# Refining a minibinder against GemA

A phenylalanine surrounded by arginines is the landmark of this site on the regulatory protein GemA from Antarcticimicrobium sediminis. The binder is a 92-residue miniprotein that meets it with three helices. All structures here are computed models, and every effect on binding is inferred from them, not measured.

Target sequence: MARTLQRKIFAGCRELGLDADARHDLQLAATGKESLSEMSEVELTLVINRLKESGFNATSRGGKGRKKAPRADIRFCHVMWRLLHENGTVRQPGAAGLNAFIRKQFEKAWGYVPVDIDTMTEWSQIRDVVEALKGWCAREQIELDQ

Starting binder: NKKKKRKEVGLRMARILMEILKLEGMEEGTQESIAEEMAMYIPPDMSRVKALMLVDVVEEIIEMIEEMGNLPEEVKELLKELKREIEEMKKL

A model of the two together, with the target as the first chain:
């Protein structure tokens, strides 16, 4: 039973596109625990309910509202960030560094800043991040097609 | 040639991950979704960007599988093999 619930949480997190940090935050908010292996059946159910509230069963209601972002573009952002870090251009690796960059770069332009790139649904915001990172890679002479 | 080598490694990574997901009893729709995503990153002309995108998705999945705990020994051995392929890919 608990393993079946863990599998449902796995599927829900994949559907919502949550990275490890976002998933742990959700699990902590729902139960006070970060680790799935330490959760009871009741606690696992609370995580599932929290995933449902975050749109696990949701389909797009149309238009540019809360849509699930294309995961490939977001993953591309993570890869470009990794390349910039490998190059020595940025100091903080991973999602923490990328999210901090997005906040700093786009706060004024967007008027608000999403907490985590992995939960972004606005295509124009995702496009802005992609283009900013592509431009930075180009200035650092990092070739993305090799 | 690095692009050809990346494709070879990527296909091995995908094969190993799919076996792990099957042994863990993951839902068929989830397995299909993961297979489709990996396929997007394993084109015939596999750039380093595509290789790192594949690594990123596979590492994300490994992290969650390991957090679930109580893994069979067969799955643990496949995870070791998969992590070795990931490290090879990162160097290509």
């Amino acid at each position: 039973m608990a393993r079946t619930l863990q599998r449902k949480i796995f599927a829900g997190c994949r559907e919502l596109g949550l990275d490890a940090d976002a998933r742990h935050d959700l699990q902590l908010a729902a139960t006070g625990k970060e680790s799935l292996s330490e959760m009871s059946e009741v606690e696992l159910t609370l995580v599932i309910n929290r995933l449902k509230e975050s749109g696990f069963n949701a389909t797009s209601r149309g238009g540019k509202g809360r849509k699930k972002a294309p995961r490939a573009d977001i993953r591309f952002c993570h890869v470009m960030w990794r390349l910039l870090h490998e190059n020595g251009t940025v100091r903080q690796p991973g999602a923490a560094g990328l999210n901090a960059f997005i906040r700093k770069q786009f706060e004024k332009a967007w008027g608000y800043v999403p907490v985590d790139i992995d939960t972004m649904t606005e295509w124009s915001q995702i496009r802005d991040v992609v283009e900013a990172l592509k431009g930075w890679c180009a200035r650092e002479q990092i070739e993305l097609d090799q | 040639n690095k692009k050809k080598k990346r494709k070879e490694v990527g296909l091995r990574m995908a094969r190993i991950l799919m076996e792990i997901l099957k042994l863990e009893g993951m839902e068929e729709g989830t397995q299909e979704s993961i297979a489709e995503e990996m396929a997007m990153y394993i084109p015939p002309d596999m750039s380093r960007v595509k290789a790192l995108m594949l690594v990123d998705v596979v590492e994300e999945i490994i992290e969650m599988i390991e957090e679930m705990g109580n893994l069979p020994e067969e799955v643990k051995e496949l995870l070791k093999e998969l992590k070795r392929e990931i490290e090879e890919m990162k160097k290509l």

Each mutant is made from, and compared with, the best design so far, called the reference. Replacements are always in the binder.

## Around the target's Arg14 and Arg75

A first look at glutamate 37 to lysine suggests that it hurts predicted binding. In helix 2, Glu37 forms salt bridges with the target's Arg14 and Arg75. Lysine only grazes the target's Arg14 and Arg23, and the binder docks differently. A positive charge probably sits poorly among these arginines.

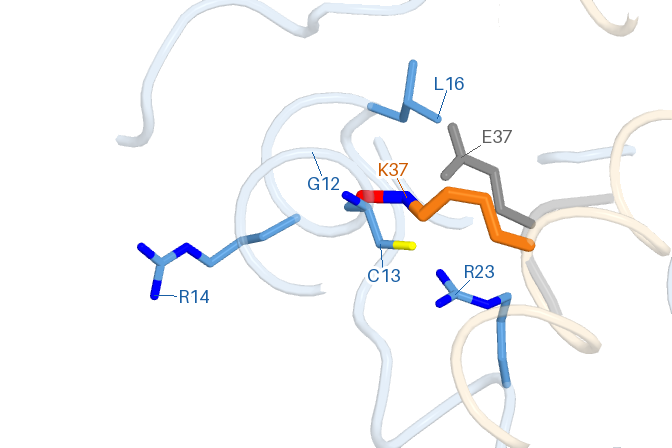
Glutamate 37 to lysine near the target's Arg14 and Arg23, with the old binder laid onto the new pose, the old side chain gray, the new one orange and target residues blue. Only one of the repeated predictions is pictured each time, with dashes for its possible hydrogen bonds; the text counts only contacts that most of the models share.

The mutant combining methionine 53 to tryptophan, isoleucine 65 to tryptophan and glutamate 67 to glutamine is predicted to be strongly affinity-lowering. All three lie in helix 3. Met53 rests on the target's Arg75, Phe76 and Val79, Ile65 brushes its Phe10, and Glu67 pairs with its Arg23. The mutant has no reliable docked structure, so added bulk and lost charge cannot be told apart as causes.

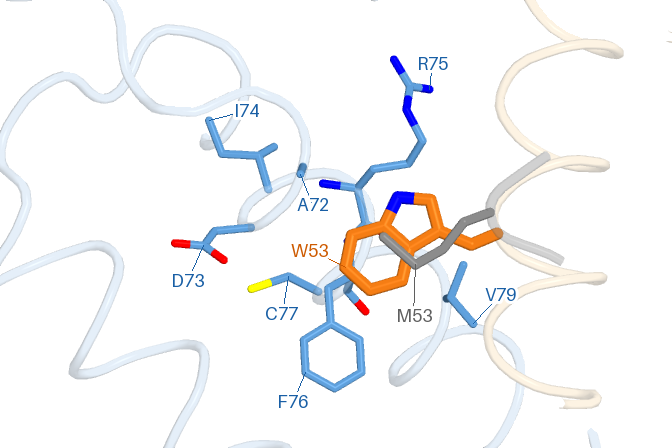
Methionine 53 to tryptophan by the target's Arg75, Phe76 and Val79, with the mutant laid onto the earlier pose.

With methionine 26 to tyrosine, valine 49 to glycine and methionine 64 to glutamate, the mutant is expected to bind far more weakly than the reference. Loop residue 26 keeps the target's Arg7 but loses Phe10. In helix 3, glycine gives up valine's packing on the target's Phe76, Val79 and Leu144, while residue 64 retains Phe10 but leaves Ile9, Cys13 and Arg23. Two hydrophobic patches thin out at once, and either could explain the decline.

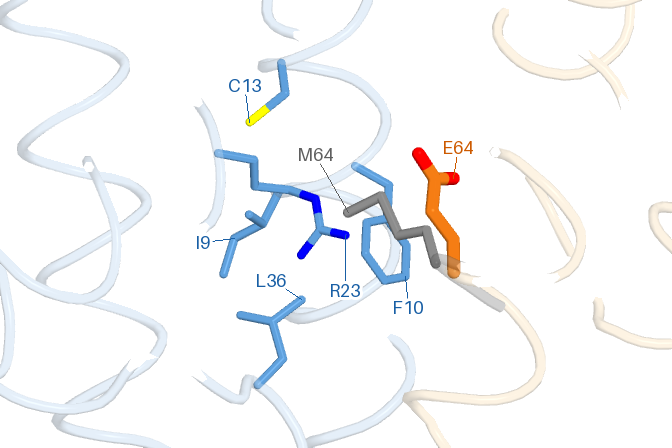
Methionine 64 to glutamate beside the target's Ile9, Phe10, Cys13 and Arg23.

All told, the valine 49 to isoleucine mutant binds more strongly in the model. Isoleucine keeps the packing on the target's Phe76, Val79 and Leu144 and adds a backbone hydrogen bond with Leu144. The binder's Arg6 and Arg48 also gain hydrogen bonds to the backbone of the target's tail, although Arg48 loses its salt bridge with the target's Glu86. One more carbon may fill the patch better and settle the tail. This mutant becomes the reference.

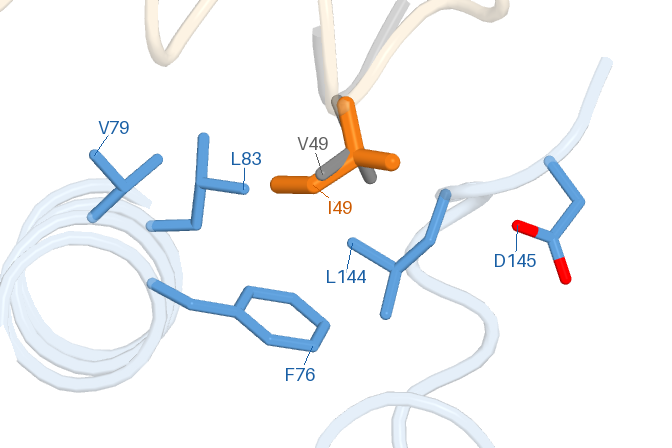
Valine 49 to isoleucine among the target's Phe76, Val79 and Leu144.

On a quick reading, glutamate 60 to phenylalanine does great harm to predicted binding. From the middle of helix 3, Glu60 bridges the target's Arg14 and Arg75. The ring finds packing on the target's Cys13, Arg14 and Leu18, but that apparently cannot replace an acid shared between two positive charges.

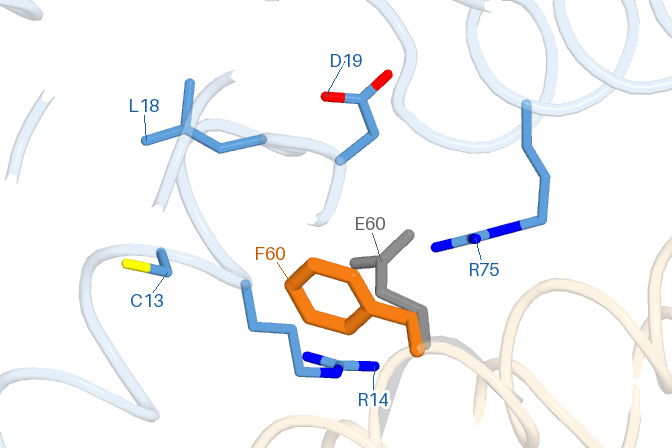
Glutamate 60 to phenylalanine near the target's Cys13, Arg14, Leu18 and Arg75.

Valine 57 to aspartate is classed as affinity-lowering by the prediction. One helical turn from residue 60, valine lies against the target's Arg75. Aspartate keeps that contact and forms salt bridges with both Arg14 and Arg75, but the binder's Glu37 and Asp56 lose their own bridges to Arg75. The extra acid seems to compete for a partner that is already occupied.

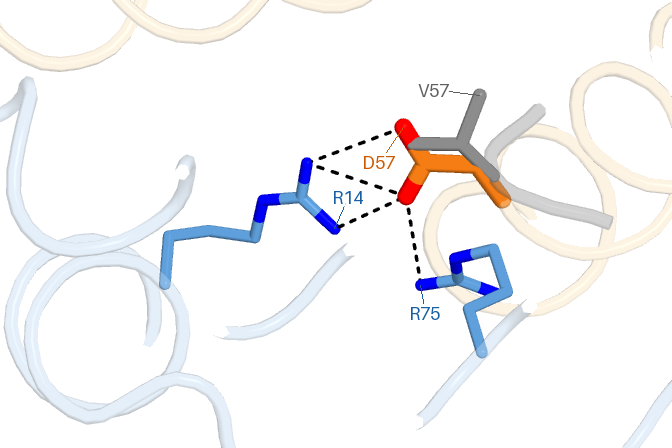
Valine 57 to aspartate with the target's Arg14 and Arg75.

## Helix 3 and the loops beside it

Set against the reference, the mutant with methionine 53 to tryptophan, glutamate 63 to aspartate and methionine 68 to glutamate is predicted to bind much more weakly. In the reference, Met53 touches the target's Arg75 and Phe76, Glu63 bonds to its Arg23 and His24, and Met68 lies on its Arg3 and Gln6. No dependable pose emerges for the mutant. Tryptophan 53 is shared with the earlier mutant that lacked one, which casts suspicion on it without isolating it.

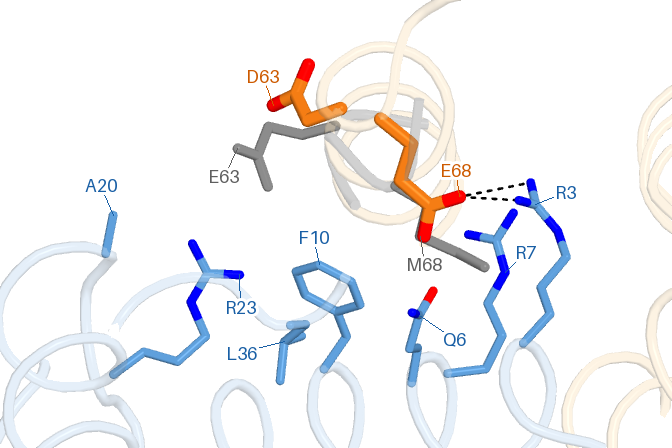
Methionine 68 to glutamate and glutamate 63 to aspartate near the target's Arg3, Gln6 and Arg23.

Overall, the mutant with threonine 30 to phenylalanine, glutamate 63 to methionine and glutamate 67 to histidine binds about the same in the model. Thr30 in helix 2 had packed on the target's Phe10, and both glutamates had paired with its Arg23. None of the new side chains holds a steady contact, and the binder's Leu21, Met26 and Ile34 also leave Phe10. The contacts do not explain the unchanged outcome, and the reference stays.

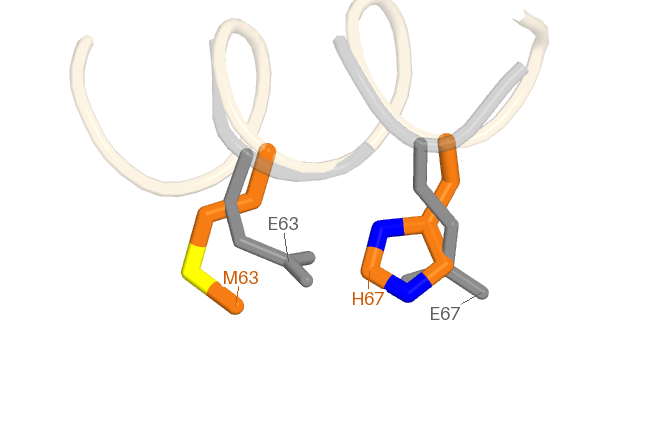
Glutamate 67 to histidine and glutamate 63 to methionine, with the old binder laid onto the new pose.

At first pass, glycine 25 to leucine seems to hurt predicted binding badly. In the loop after helix 1, glycine only skims the target's Arg7, whereas leucine's backbone hydrogen-bonds to it. However, the binder's Leu21 leaves the target's Phe10, and its Arg48 and Ile49 lose hydrogen bonds to the tail. The turn may need backbone angles that glycine adopts easily, so that a side chain here disturbs distant contacts.

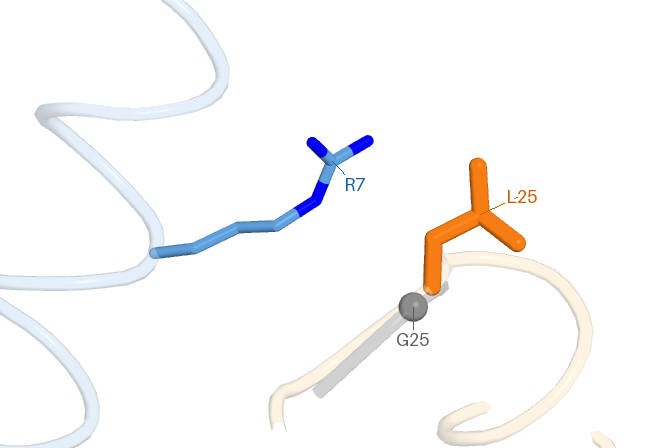
Glycine 25 to leucine beside the target's Arg7.

Aspartate 56 to tyrosine is computed to be strongly affinity-lowering. This helix 3 aspartate packs on the target's Arg75 and Val79 and forms salt bridges with Arg75 and Arg82. Tyrosine lies against Arg75 and His78 but supplies no charge, and the same two hydrogen bonds to the tail disappear. As at position 60, a ring appears to be a poor exchange for an acid between two arginines.

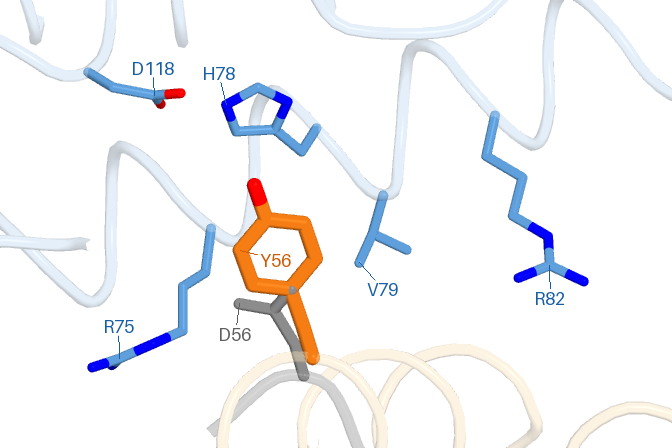
Aspartate 56 to tyrosine near the target's Arg75, His78, Val79 and Arg82.

So how does glutamate 67 to aspartate compare with the reference? The mutant is predicted to bind tighter. Near the end of helix 3, aspartate keeps the salt bridge with the target's Arg23 and the hydrogen bonds to Gln27 and the backbone of Leu36 and Ser37. It trades a hydrogen bond to His24 for one to Ser35 and adds packing on Arg23. The shorter, less flexible acid plausibly fits this polar pocket more snugly. It is carried into the new reference.

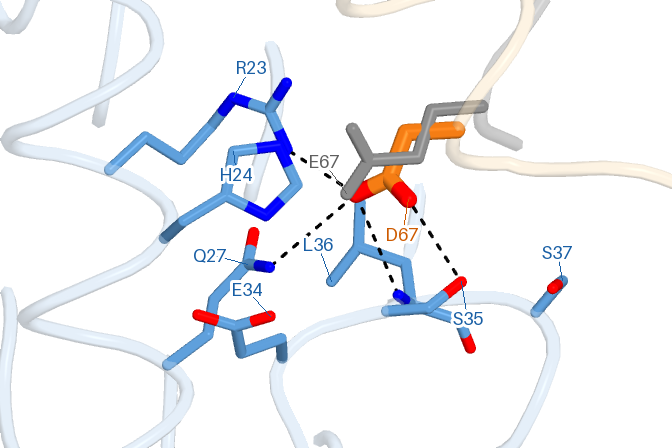
Glutamate 67 to aspartate among the target's Arg23, His24, Gln27, Ser35, Leu36 and Ser37.

On balance, the methionine 68 to histidine mutant is expected to bind more weakly. Met68 ends helix 3, packing on the target's Arg3 and Gln6 and hydrogen-bonding to both through its backbone. Histidine makes no lasting contact, the binder shifts, and its Glu24 loses the target's Arg3 and Arg7. A flexible chain may follow this surface better than a rigid, polar ring.

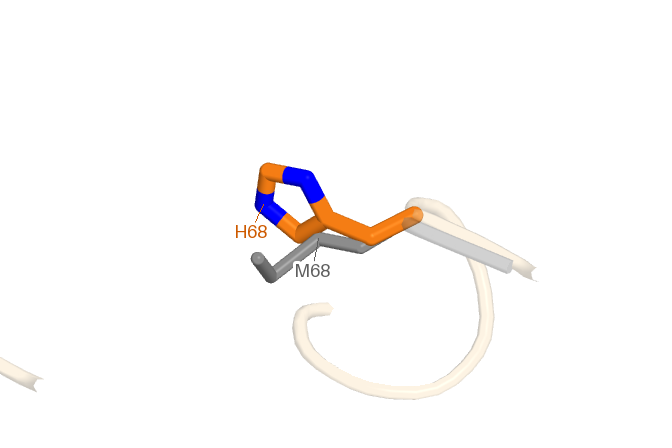
Methionine 68 to histidine, with the old binder laid onto the new pose.

## From the target's first helix to its tail

A quick assessment of glutamate 37 to aspartate, alanine 39 to lysine and methionine 64 to glutamine suggests that together they help predicted binding. Residue 37 switches its salt bridging from the target's Arg14 and Arg75 to Lys68. Nearby, the binder's Ser33 and Tyr41 gain hydrogen bonds to the target's Lys68 and Arg75, respectively. Residue 39 has no steady contact before or after, and Gln64 keeps the target's Phe10 and Arg23 while releasing Arg14. Helix 2 may be better anchored, but no single replacement can take the credit. All three enter the reference.

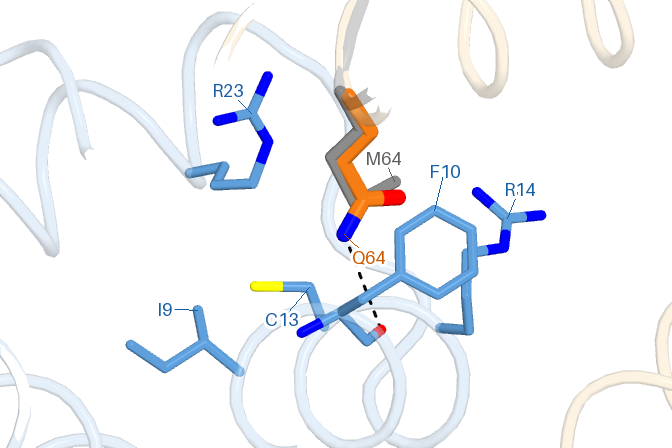
Methionine 64 to glutamine near the target's Phe10, Arg14 and Arg23.

The combination of arginine 48 to glutamate, leucine 52 to valine and aspartate 67 to asparagine is predicted to be severely affinity-lowering. In the reference, Arg48 bonds to the backbone of the target's Glu143 and Gln146, Leu52 covers its Val79 and Leu83, and Asp67 pairs with its Arg23. The mutant cannot be placed with confidence. A reversed charge near the acidic tail, a shorter hydrophobic side chain and a neutralized acid could each contribute.

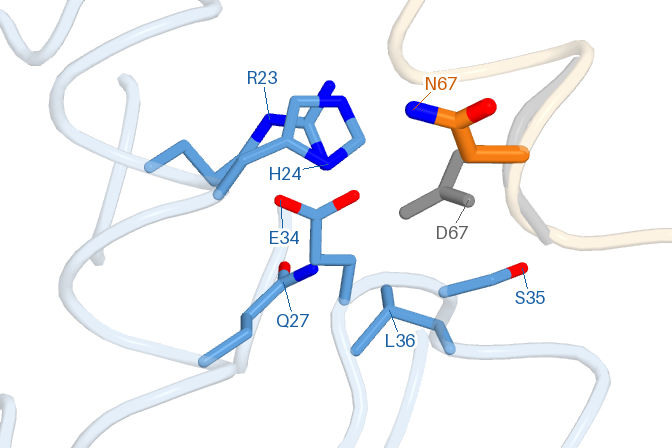
Aspartate 67 to asparagine by the target's Arg23, Gln27 and Ser35, with the mutant laid onto the earlier pose.

Next to the reference, the glycine 69 to phenylalanine mutant binds more weakly in the model. Just past helix 3, glycine's backbone hydrogen-bonds to the target's Arg3. Phenylalanine gives up that bond to pack on the target's Arg3, Gln6, Arg7 and Phe10, while the binder's Leu21, Met26 and Thr30 each lose a contact with the same helix. The ring seems to displace existing packing as it adds its own.

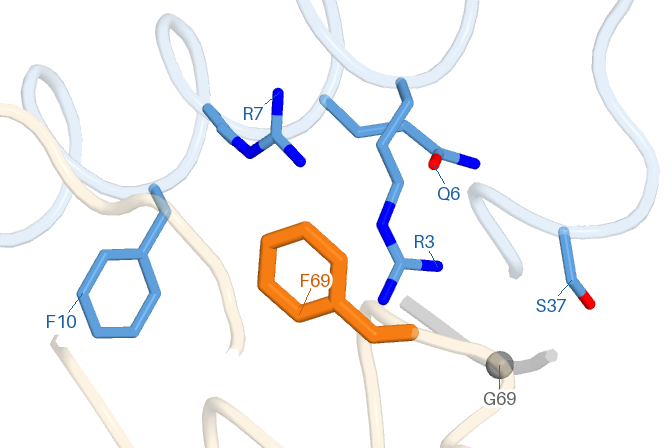
Glycine 69 to phenylalanine against the target's Arg3, Gln6, Arg7 and Phe10.

Taken together, tyrosine 41 to tryptophan, methionine 53 to tyrosine and aspartate 67 to alanine give much weaker predicted binding. Residue 41 in helix 2 loses its packing and hydrogen bond with the target's Arg75. Residue 53 keeps the target's Phe76 but moves from Val79 to Ala72 and Arg75. Of aspartate's whole network, Ala67 retains only the backbone bond with the target's Ser37. The lost polar contacts are a likely cause, though the three effects cannot be separated.

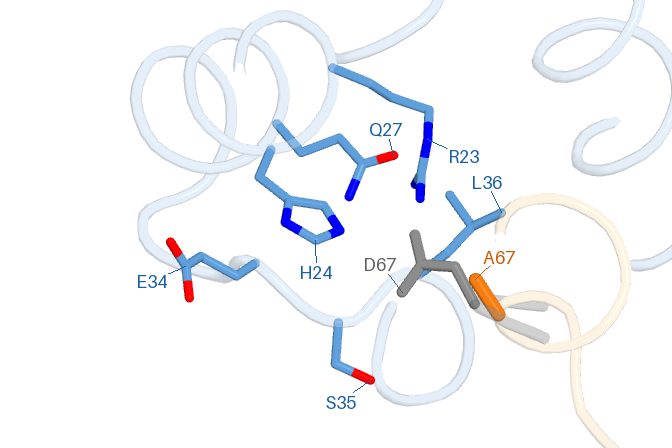
Aspartate 67 to alanine near the target's Arg23, Gln27, Ser35 and Leu36.

At a glance, arginine 6 to tyrosine appears to hurt predicted binding. From helix 1, arginine hydrogen-bonds to the backbone of the target's terminal Gln146, which tyrosine hardly reaches. The binder's Asp56 also loses its hold on the target's Arg75 and Val79. A long, positive side chain probably suits the acidic tail better.

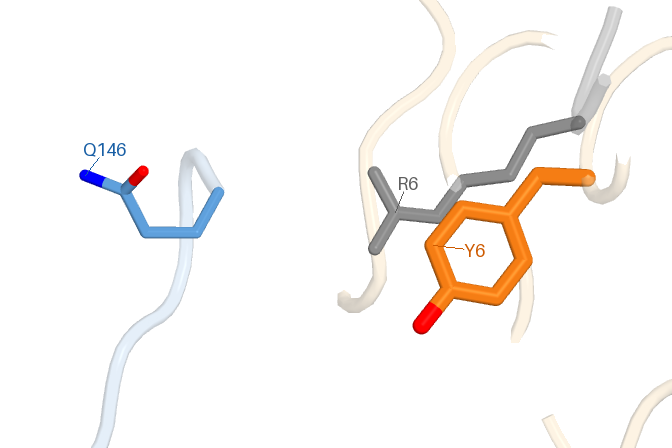
Arginine 6 to tyrosine beside the target's Gln146.

## What GemA asks of a binder

The best design carries Asp37, Lys39, Ile49, Gln64 and Asp67. It is predicted to bind far better than the starting binder, with a confidently modelled interface.

Final binder: NKKKKRKEVGLRMARILMEILKLEGMEEGTQESIAEDMKMYIPPDMSRIKALMLVDVVEEIIEQIEDMGNLPEEVKELLKELKREIEEMKKL

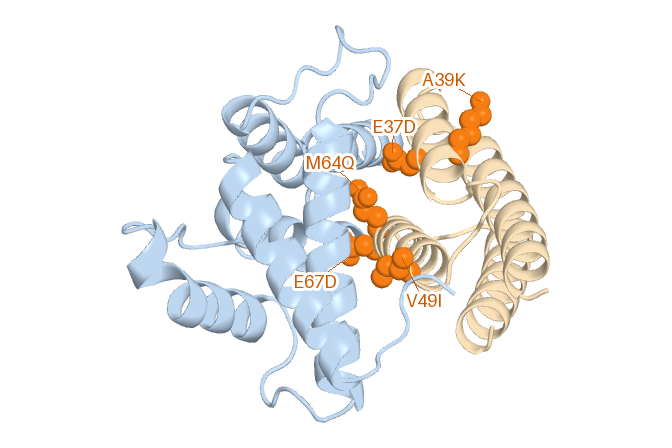
The final complex, with the target pale blue, the binder pale orange and side chains that differ from the start as orange spheres.

The predictions favor two packed patches bordered by charge pairs. Binder residues 21, 26, 30, 34, 61, 64 and 65 cover the target's Phe10, while aliphatic side chains at 49, 52 and 53 cover the patch around its Phe76 and Val79, with isoleucine preferred to valine at 49. Acids at 56 and 60 serve the target's Arg14, Arg75 and Arg82. Aspartate suits position 67 by the target's Arg23, and an acid at 37 can reach its Lys68. At the edges, the models favor arginine at 6, methionine at 68 and glycine at 25 and 69.

They disfavor a positive charge at 37, an extra acid at 57 and aromatic rings in place of the bridging acids. Rings at 53 are also suspect, though they appear only alongside other replacements. On this surface, small refinements that preserve neighboring contacts fare better in the predictions than bulky additions that displace them.